# A nanobody against Endodeoxyribonuclease I, side chain by side chain

Our target was Endodeoxyribonuclease I: MALINKIIIHCAATPNGVRLGQTGKNGKSAAAIIDSWHAARGFRRNINNFIAFNRHLEHIGYHFVIDTDGTVATGRKVGEIGAHCKGQNQGSIGICLVGTDRFTLRQWDALAQLIKDLATQYPHATLHGHREFAAKICPGFDVSEWVDNDFVPLADHVIGELST

Our starting nanobody was: QVQLQESGGGLVQPGGSLRLSCSASGSSGILKTMGWYRQALGKQRELVANIYRGGGTIYIDSVKGRFTISRDNAKNMVYLQMNSLKPEDTAVYFCNAISGINIFRRRSDHYWGQGTQVTVSS

Predicted complex (target, then binder):
């Protein structure tokens, strides 16, 4: 029943290359930390949705979060209306990259694989950056440029020494 | 389906100004990005500026502070105000629009105008 027609890429507007999730047995994931930020913004999930999917994430507006180590965490279930892009939340998937405008190779690899998987599931969905819908630099790079670069990471937006 | 028509090019002295305009017609969808590219004789086409439907802008370094891109979404118009023009700005300027992205084909759906000549010469 969920009609998905857009995939929208965001950044967290955090320092480049700085891991958001906490390590260790009691460390919060990047998604859990973003959930607390979205609570402060007044975002809320429907109780039936978070009980059924990610019950401890009551507020997060994104569907996916990609931390600096390339870990992909889920937020809202795909098909649940998000809170990530005013006017565009219905029928969209929100993906958040930890950082601002430079991302690790692991993040780029995870993003490309996630987009490939989602495009297989939602073949009519179009791909977007948040900047297309708001006067922001988010997600810190031009999504159309990345696609035209054959999904190869954009050189000016990579963290690390190794480029392939 | 989308047709782009540029205007406003011409001959100008160094330090002068020109304003380029581009109208988009034939779109049934939302134009994701509009922008200007330029191609000098014997050079590859290069981005000058992009403007997104939400108002965000990107400029190449060589034009920052001198060029301003703007857009009227109601009229499907994009403009490039070019101030403090230099001889190195001489090029054919192309209007560009992106209507969407095709993930399977790994391509953005670009549309191009025919170009307008800008010549900066004393």

The site combined a largely nonpolar patch, around the target's Ala119, Leu127, Val147 and Phe151, with a charged region around its Arg131, Glu132 and Asp142. The nanobody's CDR3 loop covered the former, while CDR1 and CDR2 met the latter.

Every structure and outcome here was computed, and none was measured. Numbering runs sequentially along each chain, without an antibody scheme. A script chose the mutations, always applying them to the running best nanobody.

## The original CDR2 and CDR3 contacts

The first candidate, p.Tyr52Thr, ranked worse than the start. This CDR2 tyrosine had hydrogen-bonded to the target's Arg131 and Asp142 and rested against Glu132. Threonine may have lacked the reach in this setting, though the variant could not be placed reliably.

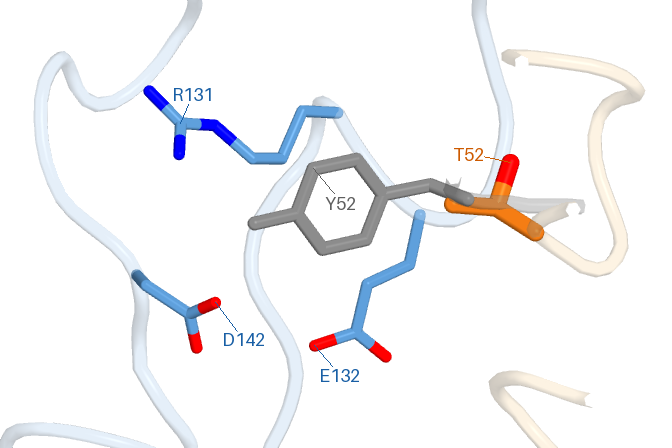
The p.Tyr52Thr mutation, with the old side chain gray, the new one orange, and target Arg131, Glu132 and Asp142 blue. Dashes in these pictures mark polar contacts in a single prediction; the discussion ignores those that don't recur across predictions.

Next, p.Tyr52Gln + p.Arg53Leu + p.Ile58Phe + p.Ile101His was predicted to weaken binding greatly. Besides altering CDR2, it put a polar ring where CDR3's Ile101 had met the target's Leu127, Ser144 and Val147. No dependable structure emerged, and the four effects could not be separated.

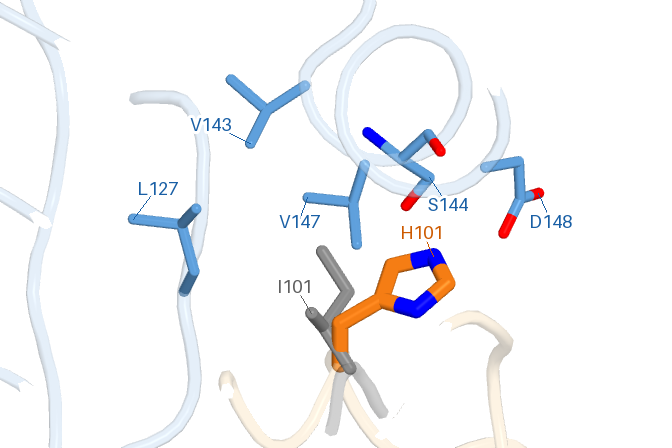
The p.Ile101His mutation beside target Leu127, Val143, Ser144 and Val147.

For p.Asn102Ser, the predicted effect was negative. This CDR3 asparagine had no consistent target partner, and the variant's position was uncertain, so contacts offered no explanation.

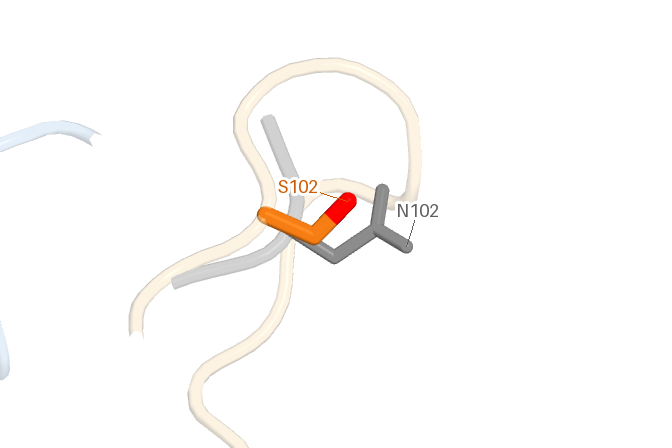
The p.Asn102Ser mutation, with no target residue near enough to draw.

The combination p.Arg53Leu + p.Gly54Asn + p.Phe104His ranked far worse. The binder's Arg53 had leaned on target Phe133, Gly54 had made a backbone hydrogen bond with target Glu132, and Phe104 had covered target Ala119 and Pro123. The model was too uncertain to show which contacts survived.

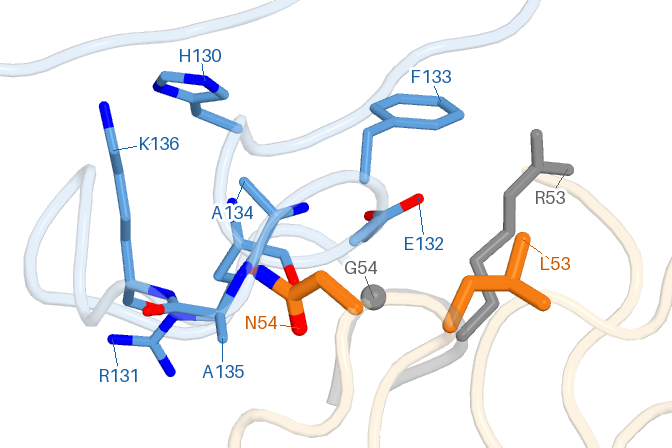
The p.Gly54Asn + p.Arg53Leu mutations, laid onto the earlier pose near target Glu132 and Phe133.

On its own, p.Gly54Phe was predicted to destabilize the complex. No clear binding mode appeared. Glycine permits backbone shapes that other residues resist, and the bond to target Glu132 may have needed that freedom. The start remained the running best.

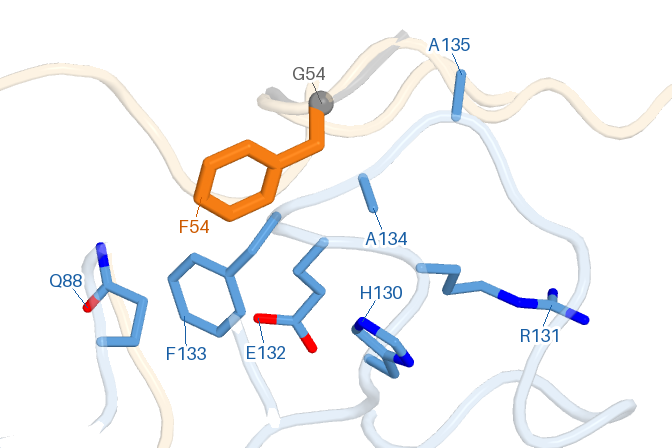
The p.Gly54Phe mutation, overlaid on the earlier pose beside target Glu132, Phe133 and Ala135.

## The nonpolar patch and its borders

Then p.Gly56Tyr + p.Ile103Leu + p.Phe104Ala + p.Arg106Phe was expected to enhance affinity, and became the running best. In CDR2, Tyr56 lay along the target's Arg131, Ala135, Lys136 and Ile137, a region glycine had only grazed. In CDR3, Leu103 exchanged target Ile115 for Ala125, and Ala104 gave up the old ring's packing. Phe106 traded a salt bridge with target Asp150 for contact with Lys116 and Ala119, keeping Phe151. Burying more nonpolar surface plausibly helped, but no single mutation could take the credit.

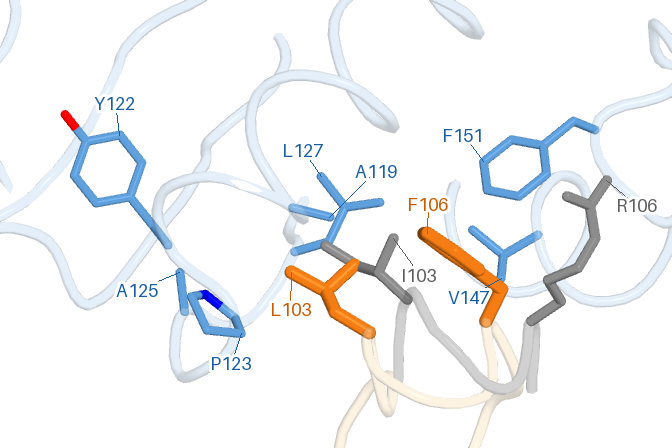
The p.Ile103Leu + p.Arg106Phe mutations among target Ala119, Ala125, Leu127 and Phe151.

Against that design, p.Arg53Leu + p.Ile98Arg + p.Asn102Ser ranked worse. CDR3's Arg98 gained a salt bridge to target Asp142, but Leu53 lost the packing on target Glu132 and Phe133, and Ser102 only skimmed the surface. A new charge pair did not guarantee a better design.

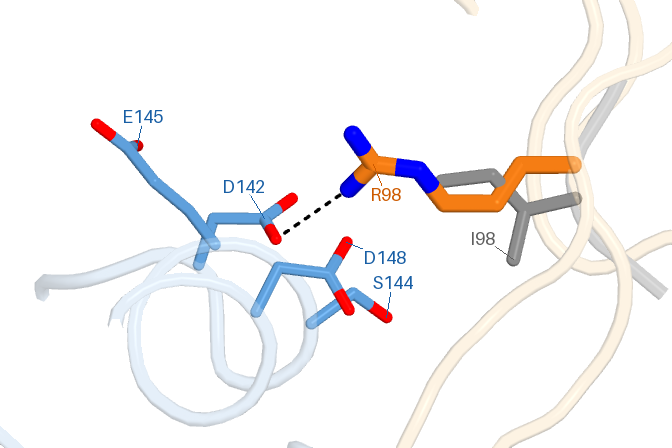
The p.Ile98Arg mutation near target Asp142 and Ser144.

The single mutation p.Ile101Arg was expected to reduce affinity sharply. Isoleucine had nestled among the target's Leu127, Val143, Ser144 and Val147. A long, charged side chain probably suited that mostly greasy spot poorly, although no reliable arrangement was found.

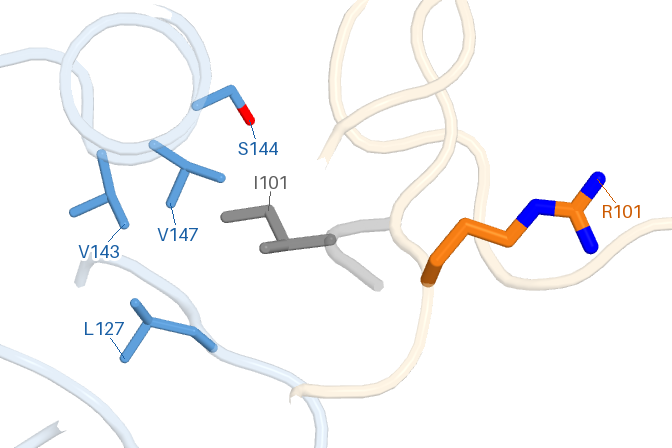
The p.Ile101Arg mutation among target Leu127, Val143, Ser144 and Val147.

Next door, p.Gly100Pro was predicted to stabilize the complex and was carried forward. Glycine had made no lasting contact, whereas proline sat against Thr126 and His128 on a target strand. Its ring may also have stiffened CDR3 in a useful shape. Meanwhile, CDR1's Lys32 switched its salt bridge from target Glu132 to Asp142.

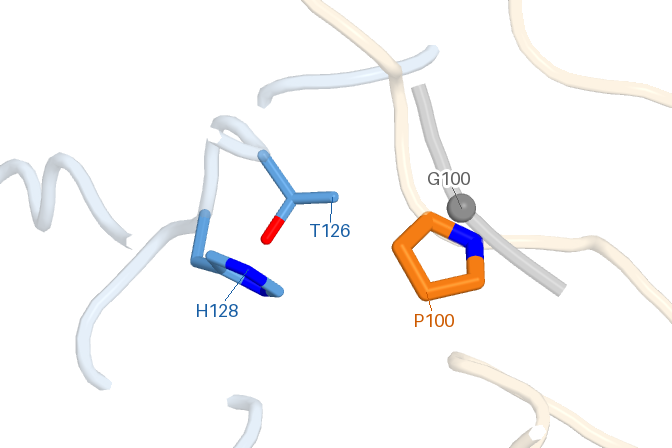
The p.Gly100Pro mutation beside target Thr126 and His128.

With p.Gly54Asp + p.Ile101Val + p.Phe106His, the predicted effect was strongly negative. The binder's Asp54 touched target Phe133 but lost the backbone bond to Glu132. The shorter Val101 no longer reached target Val143, and the more polar His106 kept only target Phe151. Any of these losses could have mattered.

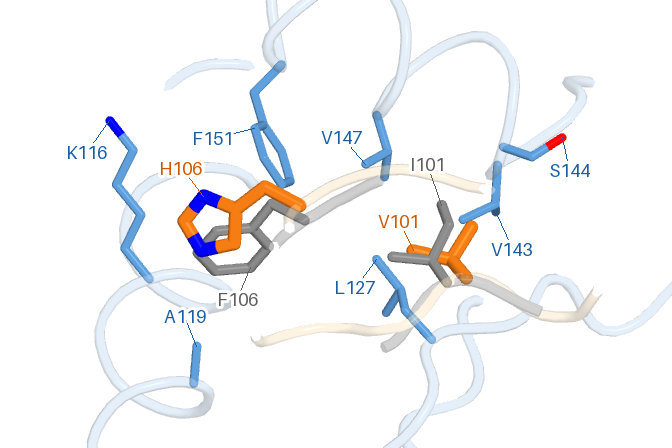
The p.Ile101Val + p.Phe106His mutations near target Ala119, Val143, Val147 and Phe151.

## The target's strand and neighboring loops

The candidate p.Lys32Gln + p.Gly54Asp + p.Tyr56Leu + p.Pro100Tyr ranked far worse. It removed the charge paired with target Asp142, the glycine bonded to target Glu132, and the rings lying against target Ile137 and His128. Without a trustworthy structure, the cause stayed unresolved.

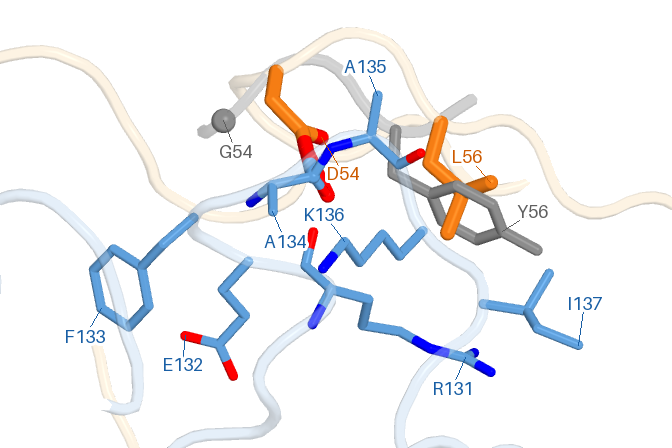
The p.Tyr56Leu + p.Gly54Asp mutations beside target Arg131, Glu132, Lys136 and Ile137.

Within CDR3, p.Ile101Val + p.Asn102Leu + p.Leu103Phe + p.Ser108Asp was predicted to weaken binding substantially. The binder's Ile101 and Leu103 had made backbone bonds with target Leu127 and Ala125, and its Ser108 had bonded to target Asp148. The variant's placement was doubtful, but Phe103 may have crowded its niche, and Asp108 may have repelled the target's aspartate.

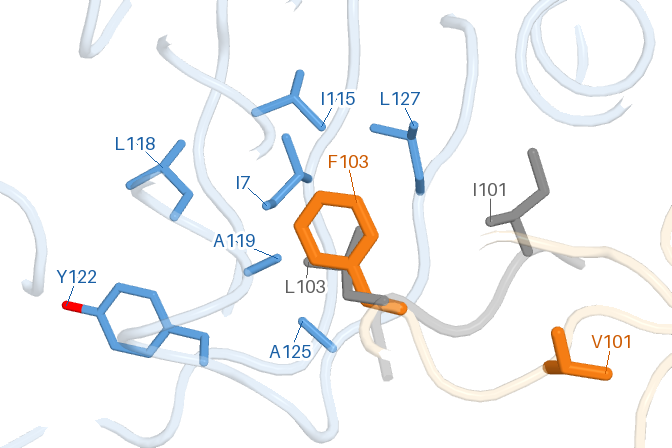
The p.Leu103Phe + p.Ile101Val mutations among target Ile7, Ala119, Ala125 and Leu127.

In the same loop, p.Asn102Leu + p.Ala104Pro + p.Phe106Trp + p.Ser108Val was predicted to destabilize the complex markedly. Leu102 gained packing on target Thr126, while Trp106 reached target Ile115 but left Lys116 and Val147. Pro104, lacking an amide hydrogen, lost the backbone bond to target Pro123, and Val108 replaced hydrogen bonding to target Asp148 with packing. Extra nonpolar contact apparently could not compensate.

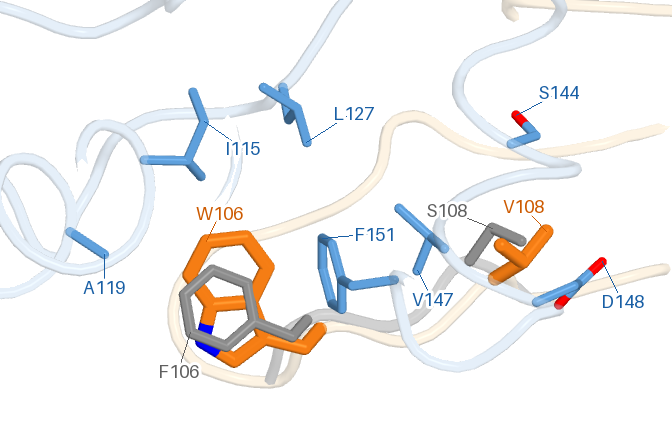
The p.Phe106Trp + p.Ser108Val mutations near target Ile115, Val147, Asp148 and Phe151.

Alone, p.Arg107Asn ranked worse. Both side chains merely brushed the target's Val147 and Asp148, so direct contacts did not explain it. Losing longer-range attraction to that aspartate was one possibility.

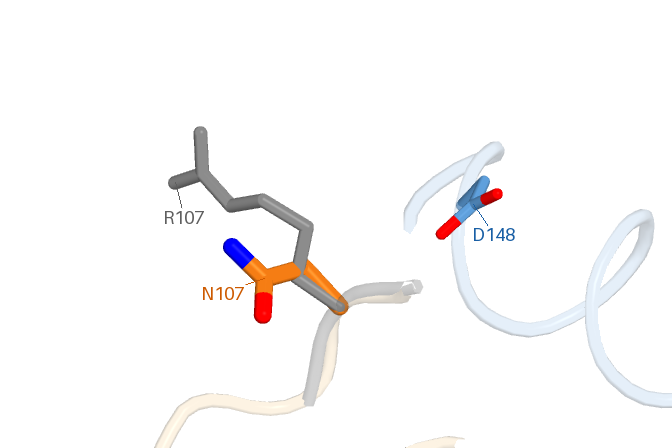
The p.Arg107Asn mutation near target Asp148.

## The target's helices

The candidate p.Tyr52Thr + p.Arg53Leu + p.Arg105Ser was predicted to strengthen binding and became the running best. The binder's Thr52 gave up a hydrogen bond to target Asp142 for one to the backbone of Arg131. Leu53 kept target Phe133 and gained a backbone bond with Glu132, while Gly54 added one with target Ala135. Lys32's salt bridge returned to target Glu132, and binder position 105 stayed free of stable contacts.

Remember that p.Tyr52Thr alone had ranked worse, as had every earlier combination containing p.Arg53Leu. The surrounding sequence presumably made the difference, perhaps by letting the CDR2 backbone settle closer.

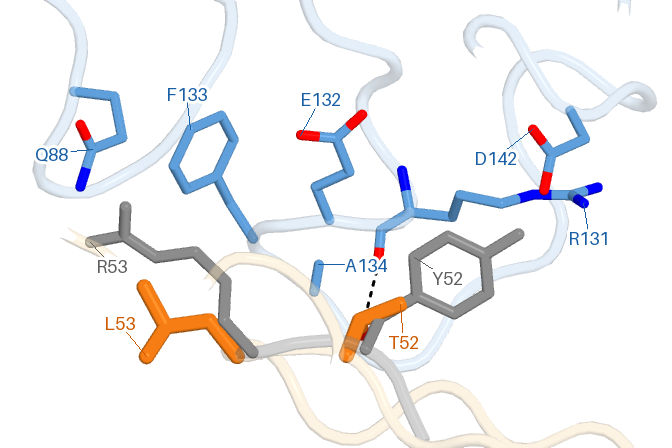
The p.Tyr52Thr + p.Arg53Leu mutations beside target Arg131, Glu132, Phe133 and Asp142.

From there, p.Gly54Leu + p.Gly55Asp + p.Phe106Leu was expected to reduce affinity greatly. The binder's Leu54 touched target Phe133 and Ala134 but lost glycine's backbone bonds. Asp55 found no partner, and Thr52 lost its hold on target Arg131 and Glu132. In CDR3, Leu106 retained only target Phe151, suggesting that both loops had loosened.

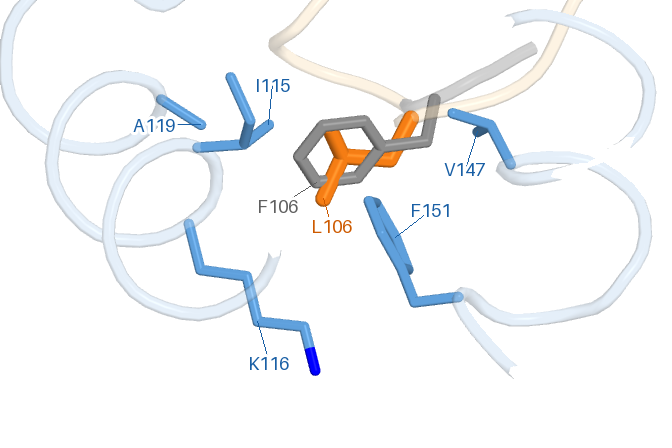
The p.Phe106Leu mutation among target Ile115, Ala119, Val147 and Phe151.

The combination p.Gly54Leu + p.Tyr56Glu + p.Ile101Val + p.Leu103Ile ranked far worse. It replaced the backbone-bonded glycine, put an acid where tyrosine had met target Ile137, and reshaped the side chains facing target Val143 and Ala119. No convincing complex emerged to tell these effects apart.

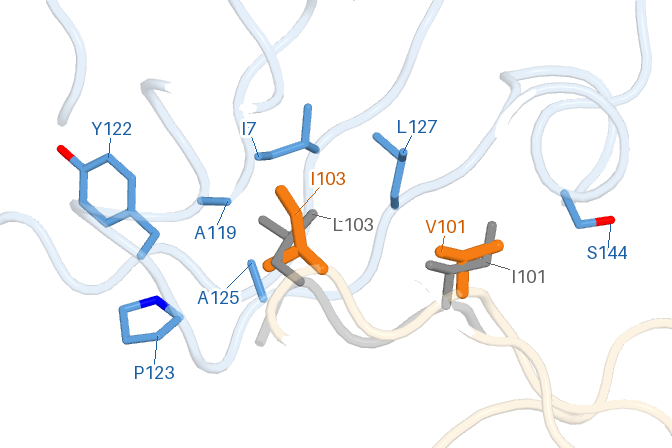
The p.Leu103Ile + p.Ile101Val mutations near target Ile7, Ala119, Ala125 and Leu127.

## The whole interface

The overall best carried p.Tyr52Thr + p.Arg53Leu + p.Gly56Tyr + p.Gly100Pro + p.Ile103Leu + p.Phe104Ala + p.Arg105Ser + p.Arg106Phe. It ranked far better than the start, with a confidently predicted interface.

Its sequence was: QVQLQESGGGLVQPGGSLRLSCSASGSSGILKTMGWYRQALGKQRELVANITLGGYTIYIDSVKGRFTISRDNAKNMVYLQMNSLKPEDTAVYFCNAISPINLASFRSDHYWGQGTQVTVSS

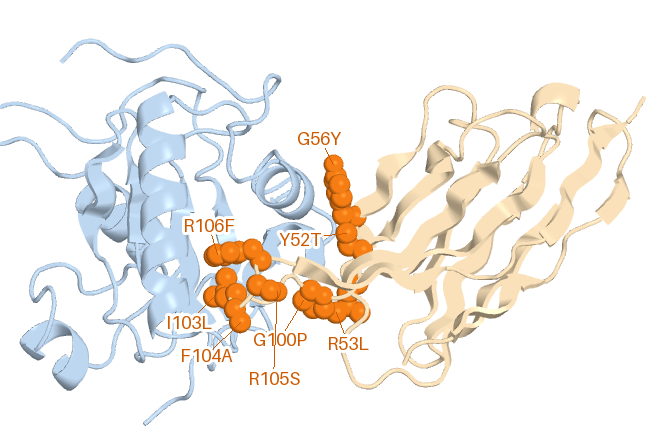
The final complex, with the target pale blue, the binder pale orange, and side chains that differ from the start as orange spheres.

So what did this target want from a binder? In CDR3, the predictions favored closely fitted nonpolar residues: Pro100 against the target's strand, Ile101 and Leu103 combining packing with backbone bonds, and aromatic Phe106 spanning target Ile115, Ala119, Val147 and Phe151. Small Ala104 supplied a further backbone bond.

In CDR2, they favored glycine at 54 and tyrosine at 56, with Thr52 and Leu53 favored only together with other changes. CDR1's Lys32 supplied a positive charge opposite target Glu132.

They disfavored arginine at binder position 101, serine at 102 and asparagine at 107. Every candidate that replaced Gly54 or Ile101 also ranked lower, as did those replacing Phe106 or Ser108, although most of that evidence came from combined mutations.